# Shaping a nanobody against an archaeal HEPN domain

An arginine on a helix of the target, an archaeal HEPN domain protein, sits among the aromatic and acidic side chains of a nanobody. All structures here are computed, and effects on binding are judged from those models rather than measured.

Target: MAEGKIEVLLRVADVNLARAEKRFQADEYDSAVFHASLAVESAANALILELGGVEAKDHRALSGLAAVLRRVKPELLMEGKYVQLIERGREIQREVVYARYPLKVGGKWVTPMEYYTREKTRKIIDDAKFVVGGIKAYFM

Starting nanobody: QVQLQESGGGLVQPGGSLRLSCAASGSISRFYGIGWYRQPPGKQREWVATIFNDGETSYADSVKGRFAISRDNAKNTVYLQMNDLKPEDTAVYYCNAVNRDEKSWGQGTQVTVSS

Structure prediction before any mutation:
């Protein structure tokens, strides 16, 4: 049987979480952050589609999910977990800019590889797992 | 953590009105949403209405057109105007507030709609 788009997006989220962990274990923190961001994007778009919304582009899926939830399932936001999912996911999506481009920190240009520490990257991956896991719980 | 105190409950006849208040111990402007739930006798708690940080409001289908939520940021208070009350609106009404790091619940106020 053909797998639907929602199921594919959820699988892509899982694949990217696994890739984030693999990059982390290889000390490739910029790549790990990039995969963590892709994971939350895919999971959020899966839930957006499930709720009858339109897929978001350009790393804005968490904001799109918030808008859809306010419209069709505001009670989920008021239980608290989905506000946490959205805000943690937005933080991860902001990190994707830093994972791809040089930054100016304290008047000095640094690479993405210099910017991400092991501790910062571990937190980002754990937040991505929280976001993806929380979204997947909707489908159970 | 903010403290929430509901008031305004009571006994009312069908078709009547009540206005519930939810007074917060601190600023309500920091919350993503503030809203009301109710727990009818012997039933699970159910969502009623929410006002979001941008002023947008949302209502359960069972109360649309009869209930109106509003807020007064200067008084750190959220209101639920309940009109055309019905026996099925009988419940303990709870105020709640949520943001990224915090969720708080009040202790509830009883609303009884009975002849």

Numbering is sequential along each chain, not by an antibody scheme. That arginine is R70, and the target's site also includes P74, L77, M78, V83 and E87. Every replacement is in the nanobody and is made on the baseline, the best design so far.

## 1. G33L/N53A

Q: How does G33L/N53A compare with the baseline in predicted affinity?

A: It falls far short, with no reliable pose. In CDR1, G33 grazes the target's M78, while N53 in CDR2 hydrogen-bonds to R70. Added bulk or the lost bond could be responsible.

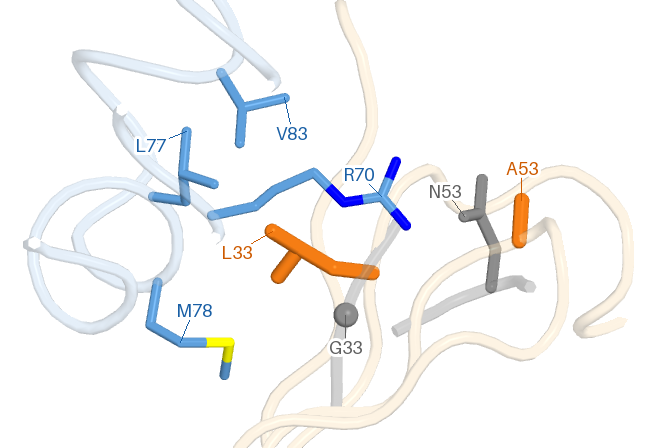
G33L/N53A near target R70 and M78, with old side chains gray, new ones orange and target residues blue. The close-ups each come from a single predicted structure, whose polar contacts are dashed; the text follows the consensus of the predictions, so the two can differ.

## 2. N96Y/R100T

Q: Is N96Y/R100T expected to enhance or reduce affinity?

A: To reduce it greatly. In CDR3, Y96 keeps the hydrogen bond to the target's M78 backbone, but T100 cannot make arginine's salt bridge to target E91. The nanobody's E56 also loses its bridge to R70, so weaker charge pairing is a plausible cause.

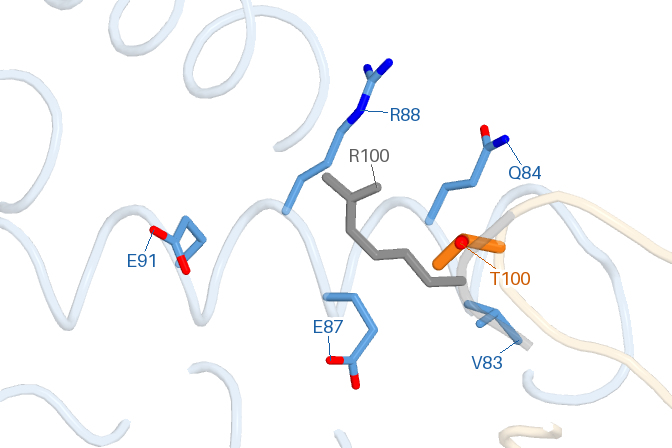
R100T beside target Q84, E87 and E91.

## 3. Y32V/F52Y

Q: Would Y32V/F52Y be a step backward?

A: Yes, predicted binding worsens. V32 gives up tyrosine's contacts with target R70 and L77, lying against V83 and E87 instead. Y52 rests on R70 and L77 as phenylalanine does. Neither replacement can be singled out.

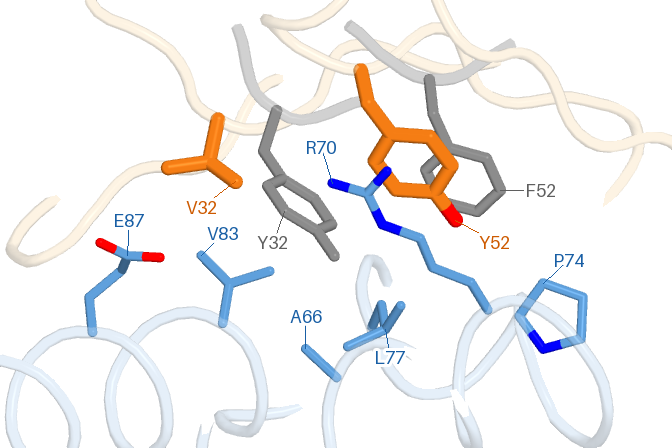
Y32V/F52Y with target R70, L77, V83 and E87.

## 4. G33P

Q: How does G33P measure up in modelled affinity?

A: Far below the baseline, with no convincing complex. Glycine only brushes the target's M78, so its small size or backbone freedom probably matters, and proline removes both.

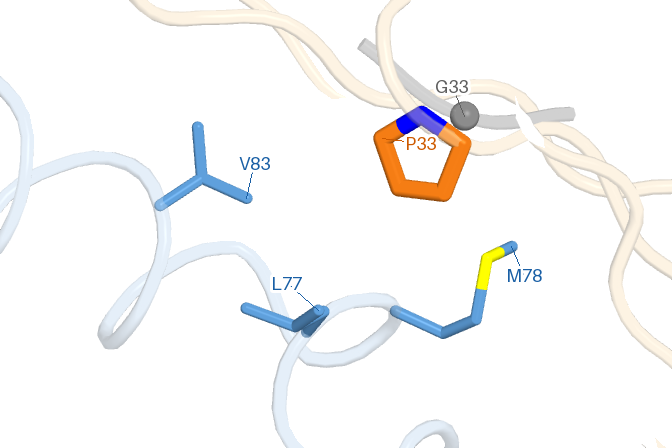
G33P near target L77, M78 and V83.

## 5. G33A/K103E

Q: Should G33A/K103E raise or lower predicted affinity?

A: It lowers it sharply. A33 grazes target L77 and M78. E103 gains a hydrogen bond to the target's G80 backbone, while the nanobody's N96 loses its bond to M78. Even a methyl at 33 may be too much, though K103E could contribute.

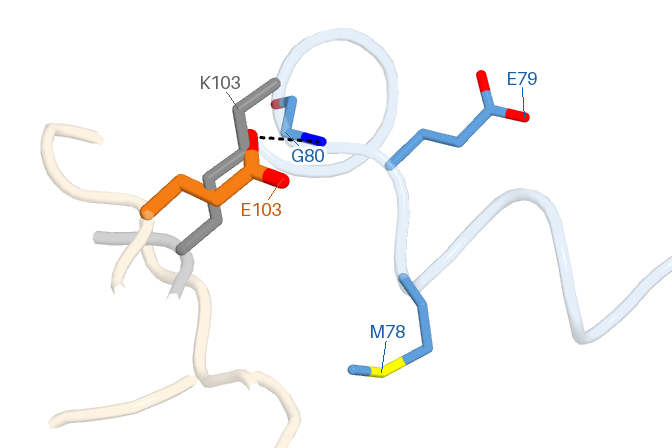
K103E beside target M78, E79 and G80.

## 6. F52P

Q: Would F52P set the binder back?

A: Yes, severely, in the prediction, and no dependable pose emerges. Phenylalanine covers target R70 and L77. Proline lacks that broad face and may also distort CDR2.

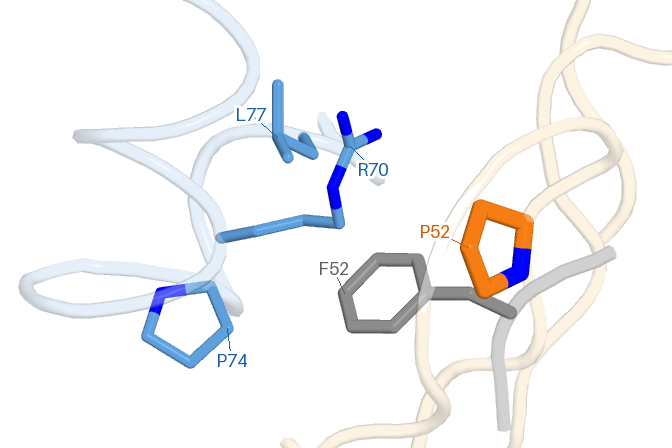
F52P facing target R70, P74 and L77.

## 7. Y32N/K103S

Q: Where does Y32N/K103S stand in predicted affinity?

A: It outperforms the baseline and replaces it. N32 trades tyrosine's hydrogen bond to target R70 for one to E87, still touching V83. S103 loses lysine's faint contact with the target's loop. An amide suits the acidic E87, but the two replacements share the credit.

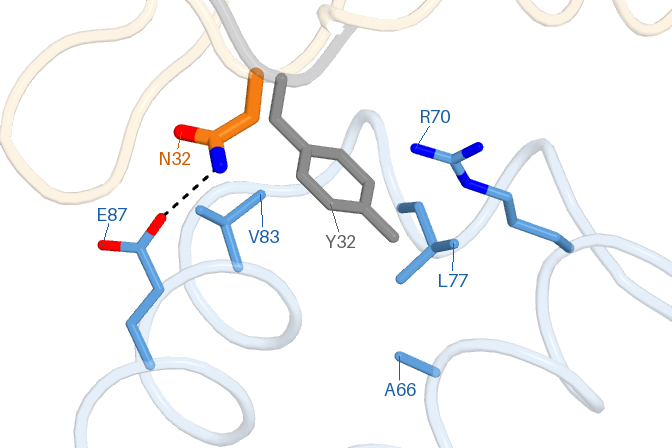
Y32N among target R70, V83 and E87.

## 8. N32L/F52A

Q: Is N32L/F52A expected to strengthen or weaken binding?

A: To weaken it greatly, leaving the pose uncertain. Leucine cannot hydrogen-bond to target E87, and alanine removes the ring covering R70 and L77. Either loss might suffice.

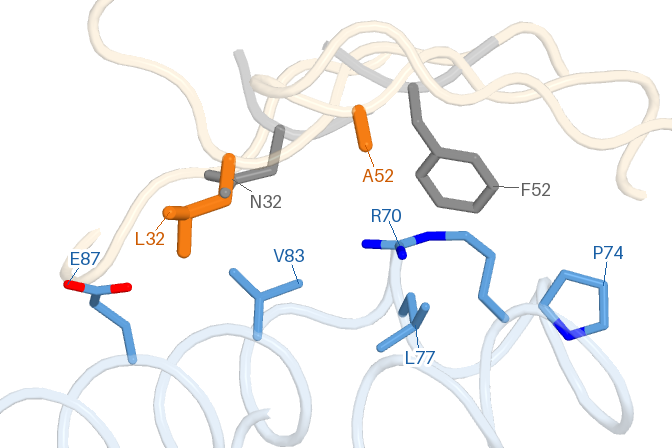
N32L/F52A with target R70, L77 and E87.

## 9. F52L/V98L

Q: Would F52L/V98L lose ground?

A: Yes, a great deal, with no trustworthy pose predicted. Leucine is nonpolar but lacks the flat ring of F52. In CDR3, V98 fits against target M78 and V83, where a longer side chain may crowd.

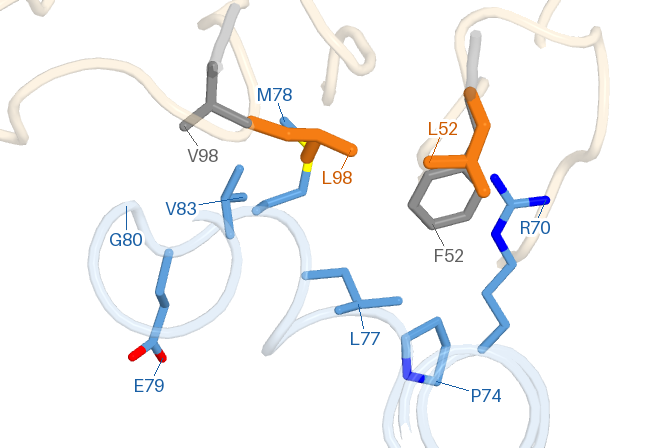
F52L/V98L laid onto the baseline's pose, near target R70, L77, M78 and V83.

## 10. N32D/G33A

Q: How does N32D/G33A compare in computed affinity?

A: It falls far short and finds no settled pose. Aspartate would put a negative charge where asparagine bonds to the target's acidic E87, and alanine again displaces the glycine near M78. Both are plausible liabilities.

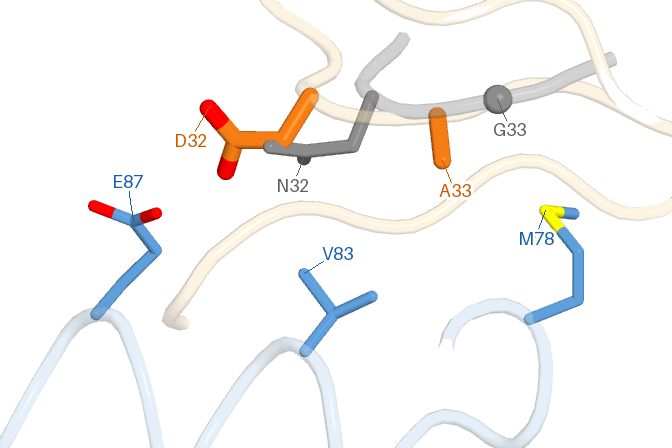
N32D/G33A near target M78, V83 and E87.

## 11. F52Q

Q: Is F52Q expected to enhance or reduce affinity?

A: To reduce it heavily, with no reliable complex. Glutamine is polar and flexible, apparently a poor substitute for a ring spanning target R70 and L77. This single replacement points directly to the importance of F52.

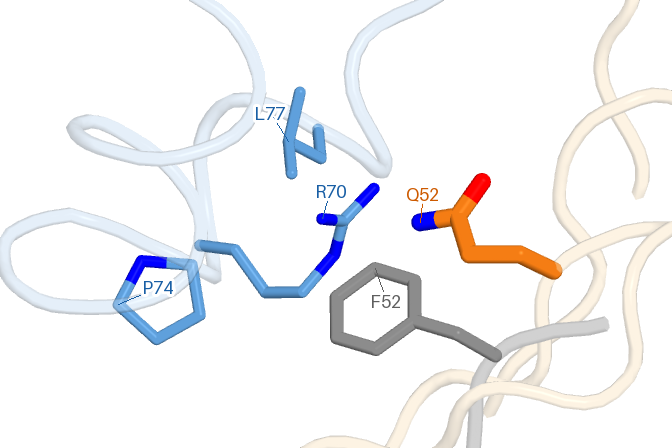
F52Q opposite target R70, P74 and L77.

## 12. S58K

Q: Would S58K be a step backward?

A: No, it is a predicted step forward and becomes the baseline. Serine touches only P74 of the target, whereas lysine also reaches R70. The nanobody's F52 and E56 gain packing on P74 and R70, respectively. Lysine's long carbon chain probably adds enough contact to outweigh placing two positive charges together.

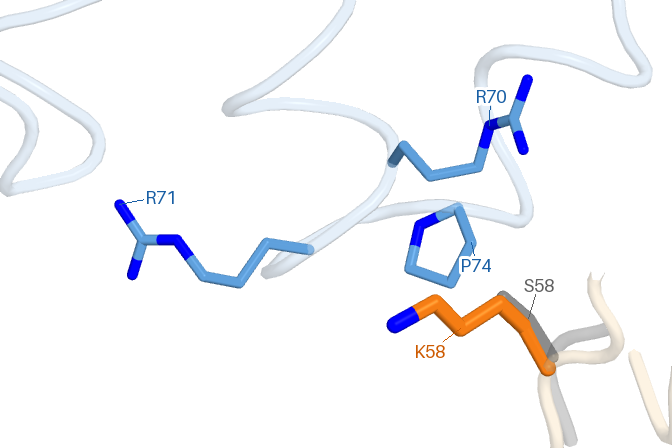
S58K beside target R70, R71 and P74.

## 13. D54L

Q: How does D54L fare in predicted affinity?

A: It falls short of the baseline. Aspartate forms a salt bridge with target R70, while leucine finds no lasting contact. The nanobody's E56 and K58 also stop packing against R70, suggesting that the bridge helps hold the arginine in place.

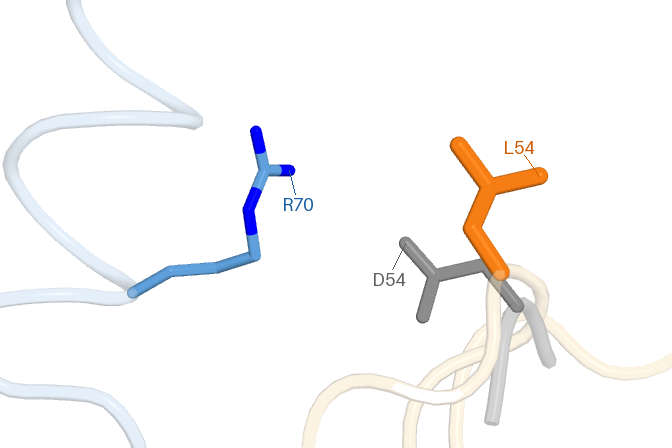
D54L near target R70.

## 14. I34V/F52L

Q: Should I34V/F52L raise or lower modelled affinity?

A: It lowers it steeply, and the pose is unresolved. I34 only skims target M78, whereas F52 now covers R70, P74 and L77. Losing the ring is the likelier cause.

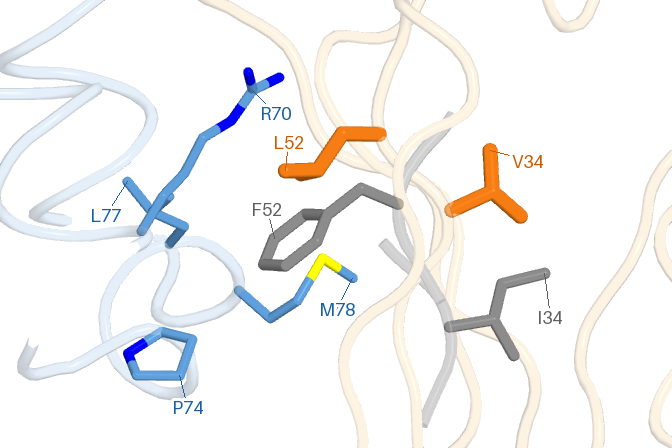
I34V/F52L with target R70, P74, L77 and M78.

## 15. E56W/K58M

Q: Would E56W/K58M set the binder back?

A: Yes, predicted binding worsens greatly, with no credible pose. Tryptophan removes a salt bridge to target R70 and adds bulk. Methionine keeps a long chain where lysine meets R70 and P74, but drops the charge. Their effects cannot be separated.

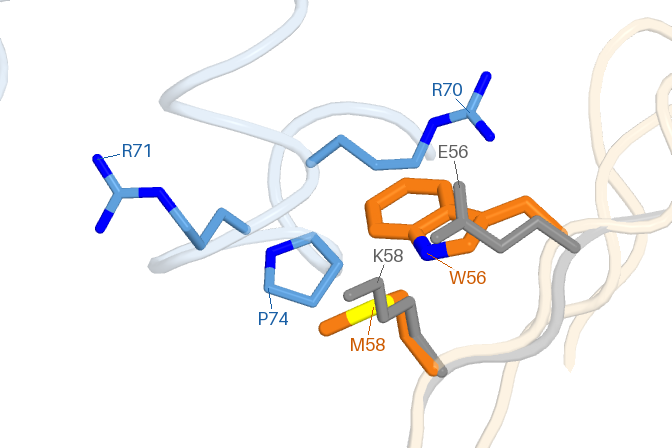
E56W/K58M laid onto the baseline's pose, near target R70, R71 and P74.

## 16. F52Y/N99Q

Q: How does F52Y/N99Q compare in expected affinity?

A: It falls far short. Y52 stays against target R70 and L77 and swaps packing on P74 for a hydrogen bond to its backbone. Q99, like asparagine, just grazes V83. These contacts do not explain so large a drop.

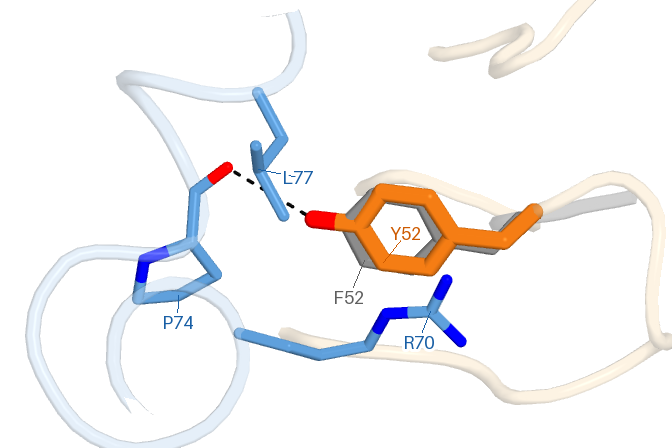
F52Y against target R70, P74 and L77.

## 17. N32L/V98W

Q: Is N32L/V98W expected to strengthen or weaken binding?

A: To weaken it greatly, with no dependable pose. Leucine forfeits the hydrogen bond to target E87, and tryptophan may overfill valine's place against M78 and V83.

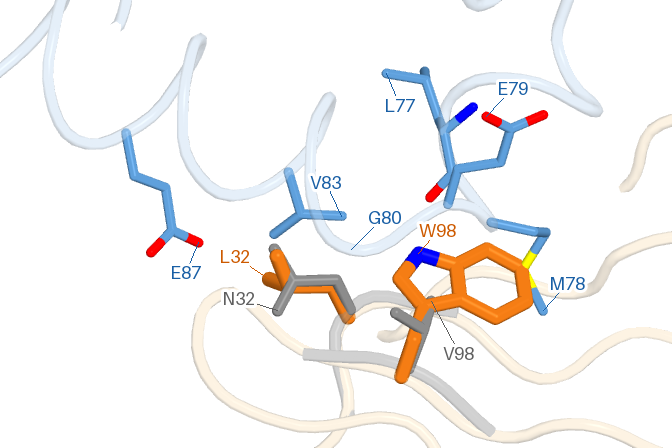
N32L/V98W laid onto the baseline's pose, near target M78, V83 and E87.

## 18. N53R/N96S

Q: Would N53R/N96S be a step backward?

A: No, it is a predicted step forward and is kept. By now N53 has no steady contact with the target, and neither does its arginine replacement. S96, like N96, only brushes target M78. The contacts leave the gain unexplained.

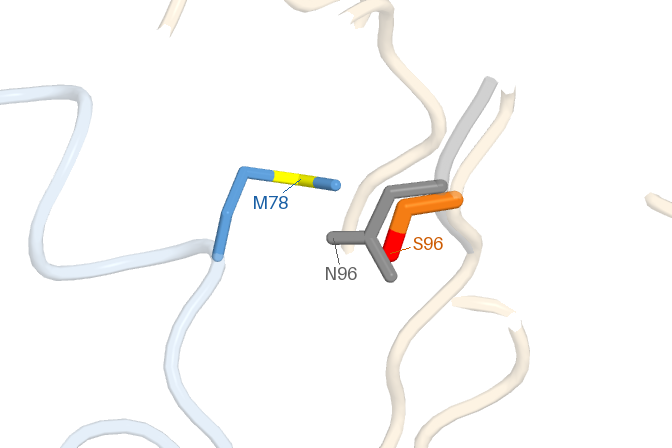
N96S beside target M78.

## What this target wants

The best design carries Y32N/N53R/S58K/N96S/K103S and is predicted to bind far better than the starting nanobody, with a confidently modelled interface.

Final nanobody: QVQLQESGGGLVQPGGSLRLSCAASGSISRFNGIGWYRQPPGKQREWVATIFRDGETKYADSVKGRFAISRDNAKNTVYLQMNDLKPEDTAVYYCSAVNRDESSWGQGTQVTVSS

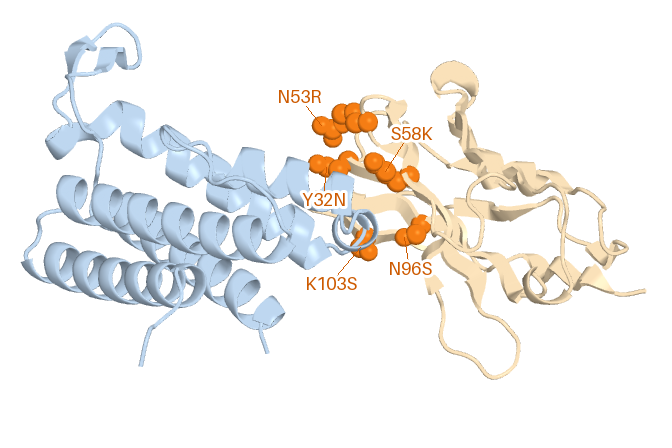
The final complex, with the target pale blue, the nanobody pale orange and side chains that differ from the start as orange spheres.

The predictions favor surrounding the target's R70 with acids at nanobody positions 54 and 56, a long lysine at 58, and phenylalanine at 52, which also covers P74 and L77. Nearby, the nanobody's W47 rests on target P74 and E75, while its Y37, T50 and compact V98 enclose M78. Toward the target's acidic E87 and E91, the models favor a hydrogen-bonding amide at 32 and a salt-bridging arginine at 100.

They argue against replacing G33 or F52, or removing the acids around R70. Larger side chains at 98, and nonpolar aliphatic or acidic ones at 32, also look unfavorable, though these appear only alongside other replacements.